# Nanobody mutations against a phospholipase A2

The target is phospholipase A2 from Didymodactylos carnosus.

Target sequence: MYRPITDEMYLDFTHSRHFFQFGIMILSETHRNPLDYNDYGCHCGANRYSIQQEPLDDVDKCCQQHDLCYKQCTNVQIPQPSRYVYKATVVLNDIVCKDDQNTCGYKICMCDKQAAECFGKSKYNAEYKNYDIKKCTP

Starting nanobody, numbered sequentially like the target: QVQLVESGGGLVQAGGSLRLSCAASGSDSIMDVMGWYRQAPGKQRDFLAVILRDGSTMYADSVKGRFTISRDNAKNTAYLQMNSLKVEDTAVYYCAAEDEADPDTVYWGQGTQVTVSS

Modelled complex:
């Protein structure tokens, strides 16, 4: 039985990964503080789209793929996913995106779901939290 | 402009209870999402609980069973009932909220101190 989540959740990705809906997905899949996945490695965090560095580990790769996933709807170099409202249900590690599959809301939701699932399958390396992004190849 | 004001913090003995409140003002609409975080000295801000407009909730594992988030939509206010408090619950507690009318902004309160003494 699914528990409803607000169908009007809308989050700002530009400065924070404590995004309410995405944060709930992350918590559900990882049982970790969702903010653990902010400012991690080279690809996890705001304004990381121009970084060319090979991901440092699997979590960092999840973030790289997440950034690339967002581009499918924005068709720009620096996606602004906060502009797409979507509806999702998060119950017991079961994330269901509820928008029409032909909409960018659905596609952005699926990007968030895939990232949360990817984090859940990946080892978290604390040494990469707050990694110095100046070490990352532009 | 939306403002969030937390209240209800203070000094409490271990094993005790506190109820925090977070009132949202300056918006014509009910907050879509309201949540609670905390920050102990020298640590990053930590997620605790979230409540949606429809009353749906989710909790961090560290507080599940001890803390209860609720809301009163008529007052545009969220509450955090904290039971069985432990010394490690000592932190500044922050309310956060999001309004669909301003989707690019997560609003934060100024925080209320909770101190749990042994």
């Amino acid at each position: 039985m699914y528990r409803p989540i607000t169908d009007e959740m809308y989050l700002d990705f530009t400065h924070s990964r404590h995004f309410f809906q995405f944060g709930i997905m992350i918590l559900s899949e990882t049982h970790r503080n969702p903010l653990d996945y902010n400012d991690y490695g080279c690809h996890c965090g705001a304004n990381r789209y121009s970084i060319q560095q090979e991901p440092l580990d699997d979590v960092d790769k999840c973030c790289q793929q997440h950034d690339l996933c967002y581009k499918q709807c924005t068709n720009v170099q620096i996606p602004q996913p906060s502009r797409y409202v979507y509806k999702a249900t998060v119950v017991l590690n079961d994330i269901v995106c509820k928008d029409d599959q032909n909409t960018c809301g659905y596609k952005i939701c699926m990007c968030d779901k895939q990232a949360a699932e990817c984090f859940g399958k990946s080892k978290y390396n604390a040494e990469y939290k707050n990694y110095d992004i100046k070490k990352c190849t532009p | 402009q939306v403002q969030l004001v937390e209240s209800g913090g203070g000094l409490v003995q271990a094993g005790g209870s506190l109820r925090l409140s977070c009132a949202a003002s300056g918006s014509d609409s009910i907050m879509d999402v309201m949540g609670w975080y905390r920050q102990a000295p020298g640590k990053q801000r930590d997620f605790l609980a979230v409540i949606l407009r429809d009353g749906s909730t989710m909790y961090a594992d560290s507080v599940k069973g001890r803390f209860t988030i609720s809301r009163d939509n008529a007052k545009n206010t969220a509450y955090l009932q904290m039971n069985s408090l432990k010394v490690e619950d000592t932190a500044v507690y922050y309310c956060a909220a999001e309004d669909e009318a301003d989707p690019d902004t997560v609003y934060w309160g100024q925080g209320t101190q909770v101190t749990v003494s042994s």

All structures and binding effects described here are computed predictions rather than measurements.

## 1. Asp54Gly + Glu98Asn + Val106Pro

Predicted affinity decreases relative to the starting design. The mutations remove negative charges from the binder's CDR2 and CDR3 and put a backbone-constraining proline in CDR3. Neither design settles into a reliable position on the target, so no contact explains the loss.

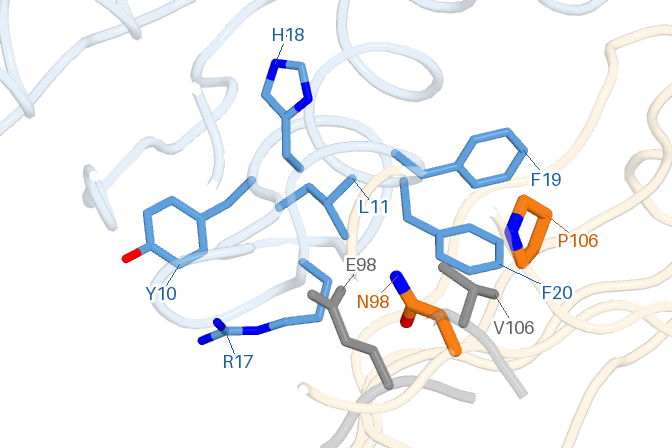
Glu98Asn and Val106Pro with target Tyr10, Leu11 and Arg17 to Phe20; old side chains are gray, new ones orange and target residues blue. Only one of the repeated predictions is pictured each time, with dashes for its possible hydrogen bonds; some don't hold up in repeat predictions, and the text doesn't count them.

## 2. Val106Ile

This mutant gives a predicted loss. Isoleucine lengthens the branched CDR3 side chain by one carbon, and the binding mode stays unresolved.

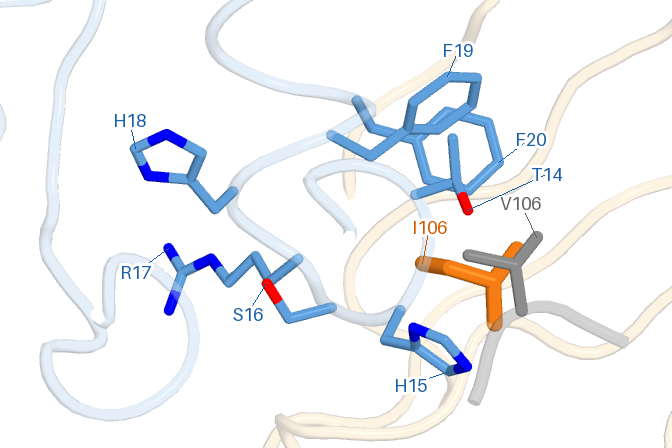
Val106Ile with target residues Thr14 to Phe20.

## 3. Leu52His

Predicted affinity falls. A polar ring replaces an aliphatic side chain in CDR2, but neither has dependable target contacts to compare.

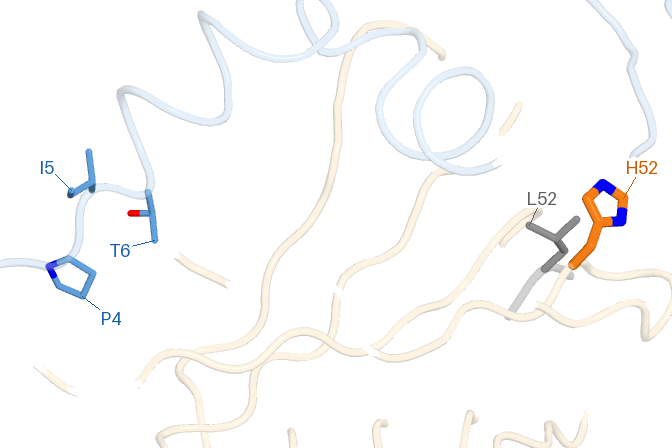
Leu52His with target Pro4, Ile5 and Thr6.

## 4. Glu98Val

The result is a predicted loss. Valine removes a charge and a hydrogen-bond acceptor from CDR3. Placement on the target remains uncertain, as does the cause.

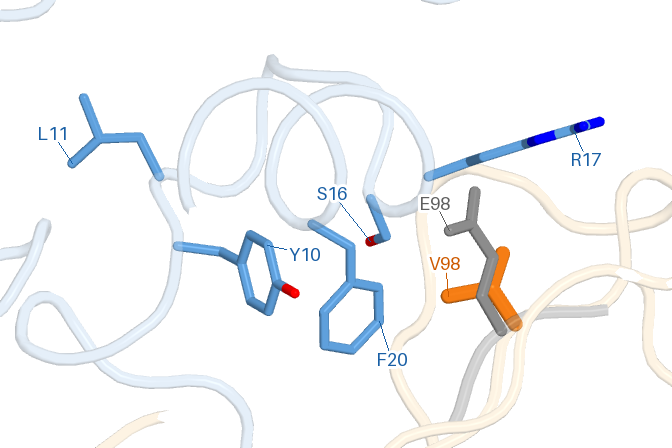
Glu98Val with target Tyr10, Leu11, Ser16, Arg17 and Phe20.

## 5. Asp32Glu + Asp104Gly + Val106Asn

Predicted affinity decreases. An acidic CDR1 side chain grows longer, while CDR3 loses an acid and trades a hydrophobic group for an amide. No clear interface emerges, and the effects cannot be separated.

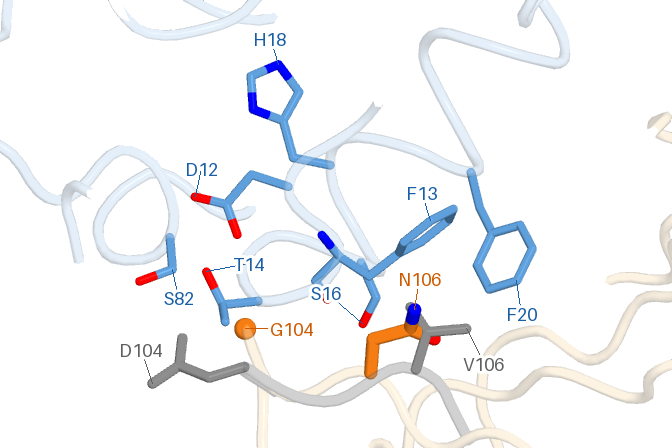
Val106Asn and Asp104Gly with target residues including Thr14, Ser16, Phe20 and Ser82.

## 6. Met58Thr + Ala96Met + Pro103Phe

Together these bring a predicted loss. CDR2 receives a shorter, polar side chain and CDR3 two larger hydrophobic ones, without yielding a well-defined complex.

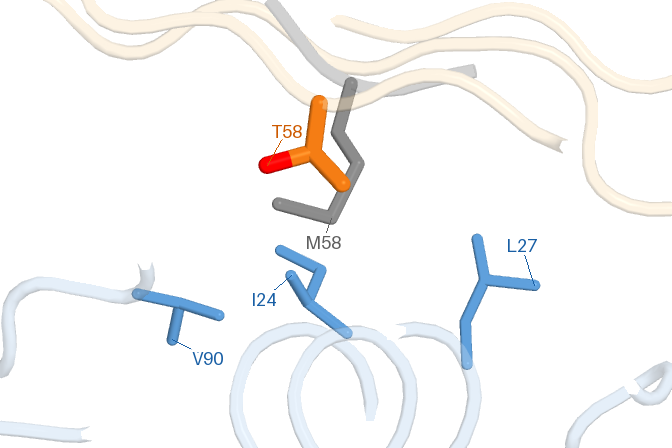
Met58Thr with target Ile24, Leu27 and Val90.

## 7. Ser56Phe

Predicted affinity falls. An aromatic ring in place of a small hydroxyl side chain offers more nonpolar surface in CDR2, but the binder's orientation stays uncertain.

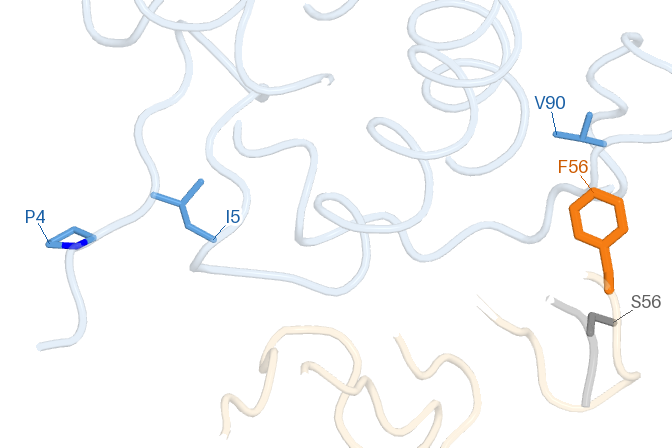
Ser56Phe with target Pro4, Ile5 and Val90.

## 8. Met58Trp

The mutant shows a predicted loss. A bulky, rigid indole replaces flexible methionine in CDR2, and again there are no trustworthy contacts to interpret.

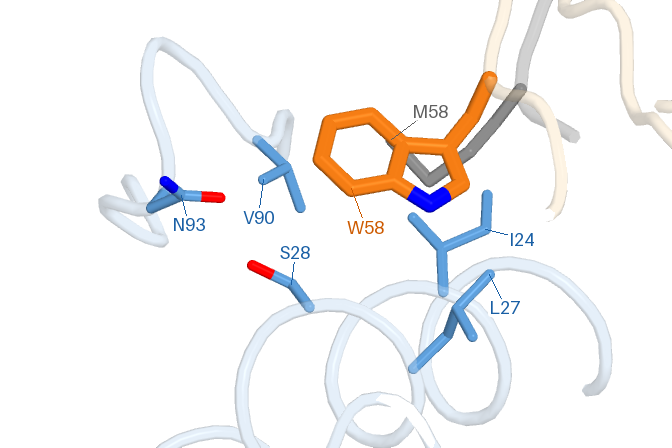
Met58Trp with target Ile24, Leu27, Ser28, Val90 and Asn93.

## 9. Asp54Ile

Predicted affinity decreases. Exchanging this CDR2 acid for a branched hydrocarbon leaves the binding site undetermined.

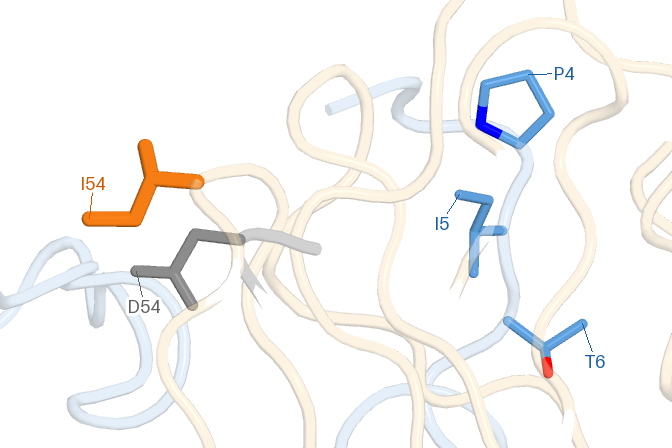
Asp54Ile with target Pro4, Ile5 and Thr6.

## 10. Asp54Val + Ala97Val + Glu100Ser

This combination gives a predicted loss. It removes acids from CDR2 and CDR3 and adds bulk near the base of CDR3, with no reliable docking. Every mutant lacking Asp54 has fared worse, although only Asp54Ile isolates that position. The starting design remains the running best.

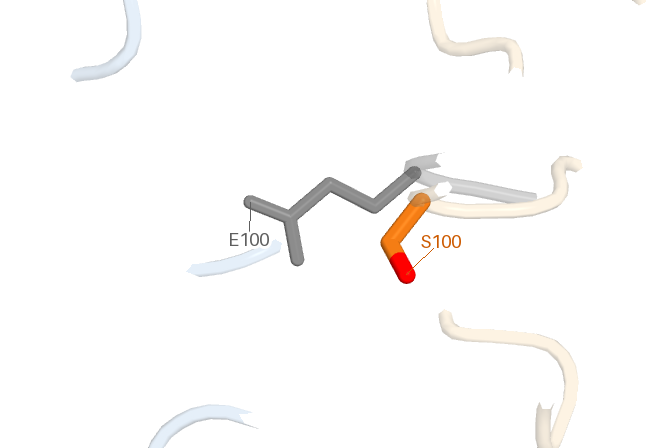
Glu100Ser, with the old binder laid onto the new pose and no target residue near enough to draw.

## 11. Val33Asp

Predicted affinity rises sharply, and the mutant becomes the running best. The binder now takes up a defined position, with Asp33 of CDR1 resting against Phe20 on a target helix.

That contact alone explains little, since a carboxylate is not an obvious partner for a phenyl ring. Aspartate may instead favor a CDR1 shape or a binder orientation that lets the surrounding surface engage. Whatever the mechanism, this single mutation accounts for the gain.

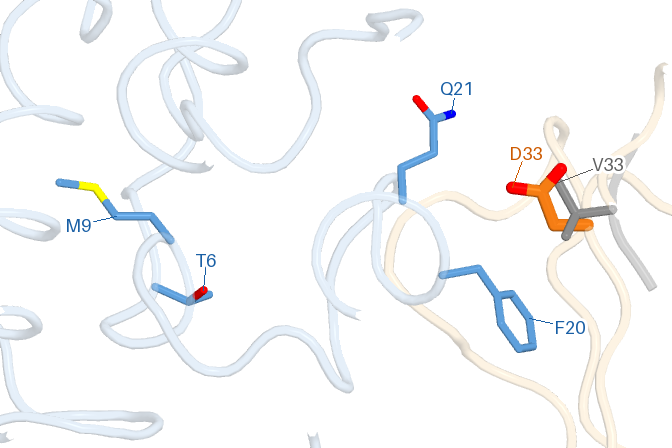
Val33Asp with target Thr6, Met9, Phe20 and Gln21.

## 12. Ser56Gln + Met58Ala + Val106Ile

Predicted affinity increases, and all three mutations are carried forward. In CDR2, Ser56 has no persistent partner, whereas the longer Gln56 hydrogen-bonds to the target backbone at Ala88 and Val90. Met58 lies against target Ile24, Leu27, Ser28 and Val90, and the smaller Ala58 retains only Ile24. In CDR3, Ile106 keeps valine's contact with target Phe19 and exchanges Thr14 for Ser16. Elsewhere, binder Glu98 loses its hydrogen bonds to the backbone of target Phe19 and Phe20.

Glutamine's reach plausibly offsets the lost contacts, but no mutation can be credited individually. Val106Ile alone gives a predicted loss in mutant 2, so it either depends on its context or is carried along by the others.

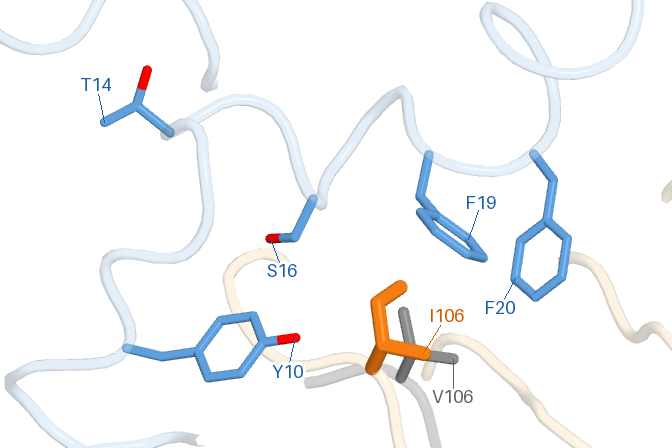
Val106Ile with target Tyr10, Thr14, Ser16, Phe19 and Phe20.

## 13. Gly35Asn

Predicted affinity falls steeply. Gly35 in CDR1 just grazes target Phe20, and with asparagine the binder no longer has a defined placement. The absence of a side chain probably leaves room for the phenyl ring, which an amide would crowd.

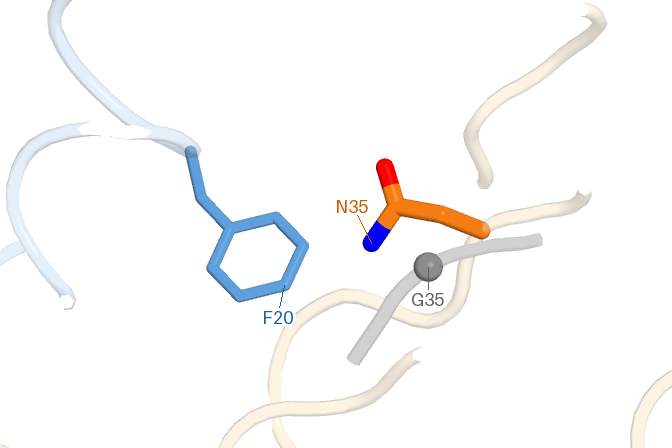
Gly35Asn with target Phe20.

## 14. Leu52Phe + Tyr59Lys + Ala96Glu

The mutant suffers a large predicted loss. In the running best, CDR2 residues Leu52 and Tyr59 meet the target helix, the first against Ile24 and the second only brushing Leu27. Ala96 of CDR3 sits against target Phe20.

After mutation, the complex is no longer reliably modelled. A larger ring and new charges probably fit this hydrophobic surface poorly, particularly glutamate beside Phe20, although none is tested alone.

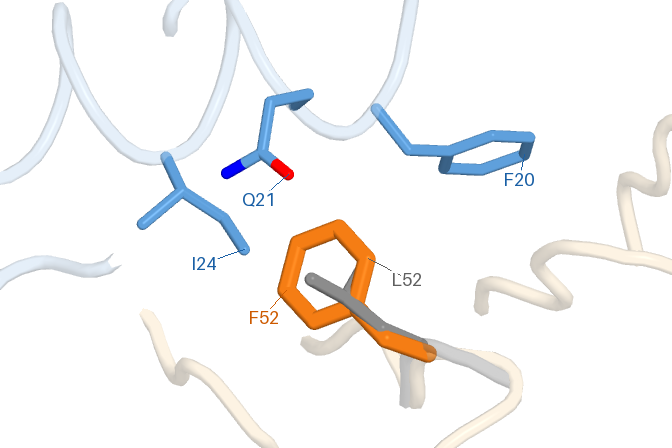
Leu52Phe with target Phe20, Gln21 and Ile24, the mutant laid onto the earlier design's pose.

## 15. Asp33Val

Predicted affinity decreases sharply. Restoring valine in CDR1 removes the aspartate that lies against target Phe20, and the defined binding mode disappears with it. This mirrors mutant 11 and shows that the mutations from mutant 12 cannot compensate. Hydrophobicity alone is evidently a poor guide at this position.

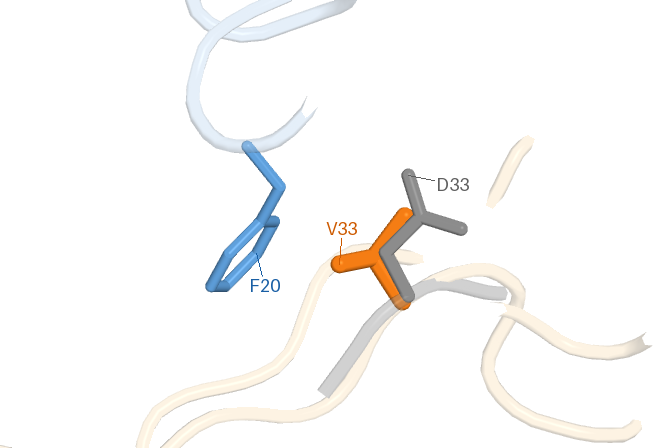
Asp33Val with target Phe20, the mutant laid onto the earlier design's pose.

## 16. Thr57Ala

The outcome is a predicted gain, making this mutant the running best. Thr57 in CDR2 has no lasting target contact, while Ala57 lightly touches Tyr10 and Leu11 on a target strand.

The binder also shifts position. In CDR1, Asp32 now lies against target Arg17, and Asp33 contacts and hydrogen-bonds to target Ser16. In CDR2, Leu52 and Ala58 leave target Ile24, and Gln56 loses its bond to the Val90 backbone. The gain probably comes more from this rearrangement than from alanine's own slight contact: the smaller side chain may let CDR2 approach the strand while the CDR1 acids find polar partners.

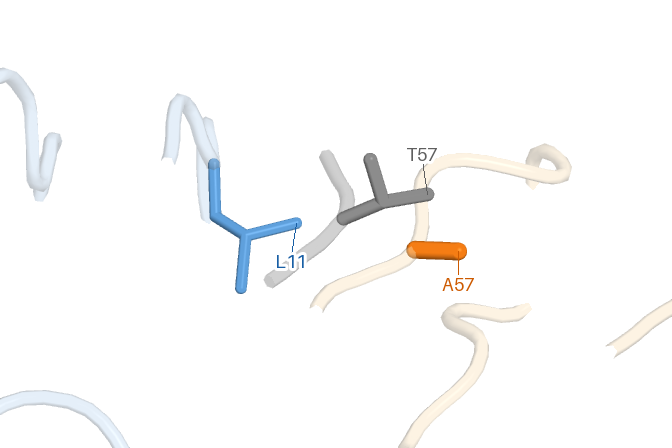
Thr57Ala with target Leu11.

## 17. Arg53Val + Ala101Asp + Pro103Asp

Predicted affinity falls substantially. Binder positions 53 in CDR2 and 101 in CDR3 make no consistent target contact before or after. Pro103 in CDR3 skims target Arg17, Ser82 and Arg83, but Asp103 holds none of them, despite a charge that could suit the arginines. Binder Asp32 also loses target Arg17, and binder Asp104 loses its hydrogen bond to target Ser82.

Removing proline while adding charge to an already acidic CDR3 may change the loop's shape, though Arg53Val could also contribute.

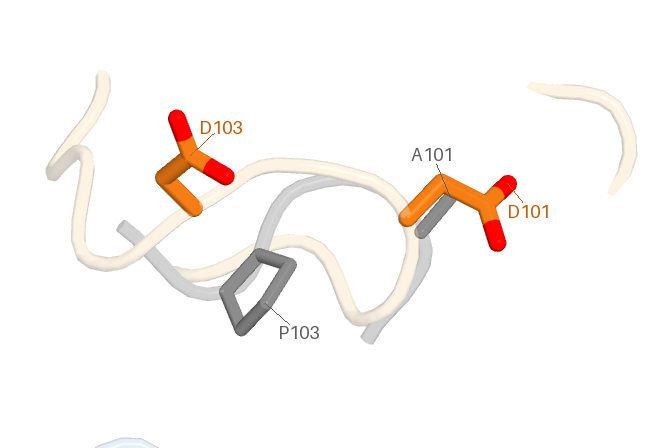
Pro103Asp and Ala101Asp, with the old binder laid onto the new pose and no target residue near enough to draw.

## The best design and what the target favors

Mutant 16 is the best overall. It carries Val33Asp + Ser56Gln + Thr57Ala + Met58Ala + Val106Ile and has a confidently modelled interface, with predicted affinity far above that of the start.

Final sequence: QVQLVESGGGLVQAGGSLRLSCAASGSDSIMDDMGWYRQAPGKQRDFLAVILRDGQAAYADSVKGRFTISRDNAKNTAYLQMNSLKVEDTAVYYCAAEDEADPDTIYWGQGTQVTVSS

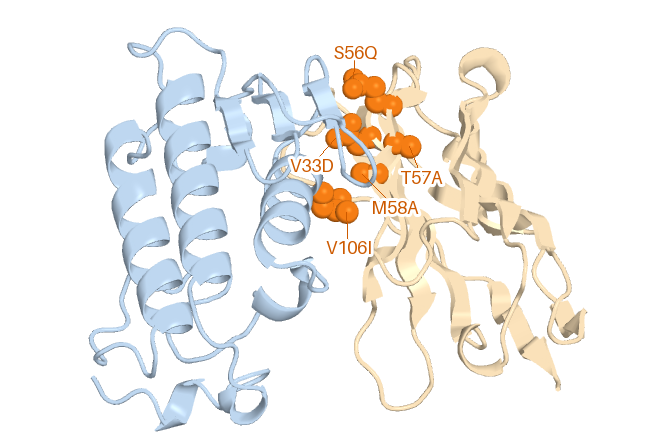
The whole final complex, with the target pale blue, the binder pale orange and side chains that differ from the start as orange spheres.

The predictions favor nonpolar and aromatic cover for the target's helical patch of Phe19, Phe20, Ile24, Leu27, Pro34 and Leu35. Binder Val50 and Ile106 supply part of it, and framework residues Tyr37 and Phe47 much of the rest. Along target Met9 and Leu11 to Phe13, the favored CDR2 has aliphatic Leu52, small Ala57 and Ala58, and Gln56, whose amide reaches the backbone of target Asp12.

Polar contacts surround this core. Binder Asp33, the most clearly supported choice, hydrogen-bonds to target Ser16, and binder Asp32 lies against target Arg17. In CDR3, Glu98 bonds to the backbone of target Phe19 and Phe20 in the final model, while Asp104 bonds to target Ser82 and forms a salt bridge with Arg83. From the framework, Gln44 hydrogen-bonds to target Asp36 and Lys129, Arg45 to Phe47 engage target Asn33, and Asp61 bonds to target His31. These framework roles come from the model alone, as none was mutated.

The predictions argue against valine at binder position 33 and asparagine at 35, where glycine appears to make room for target Phe20. Less certainly, because the mutations came in groups, they disfavor added bulk or charge at binder positions 52, 59 and 96, and further acids in CDR3 at the expense of Pro103.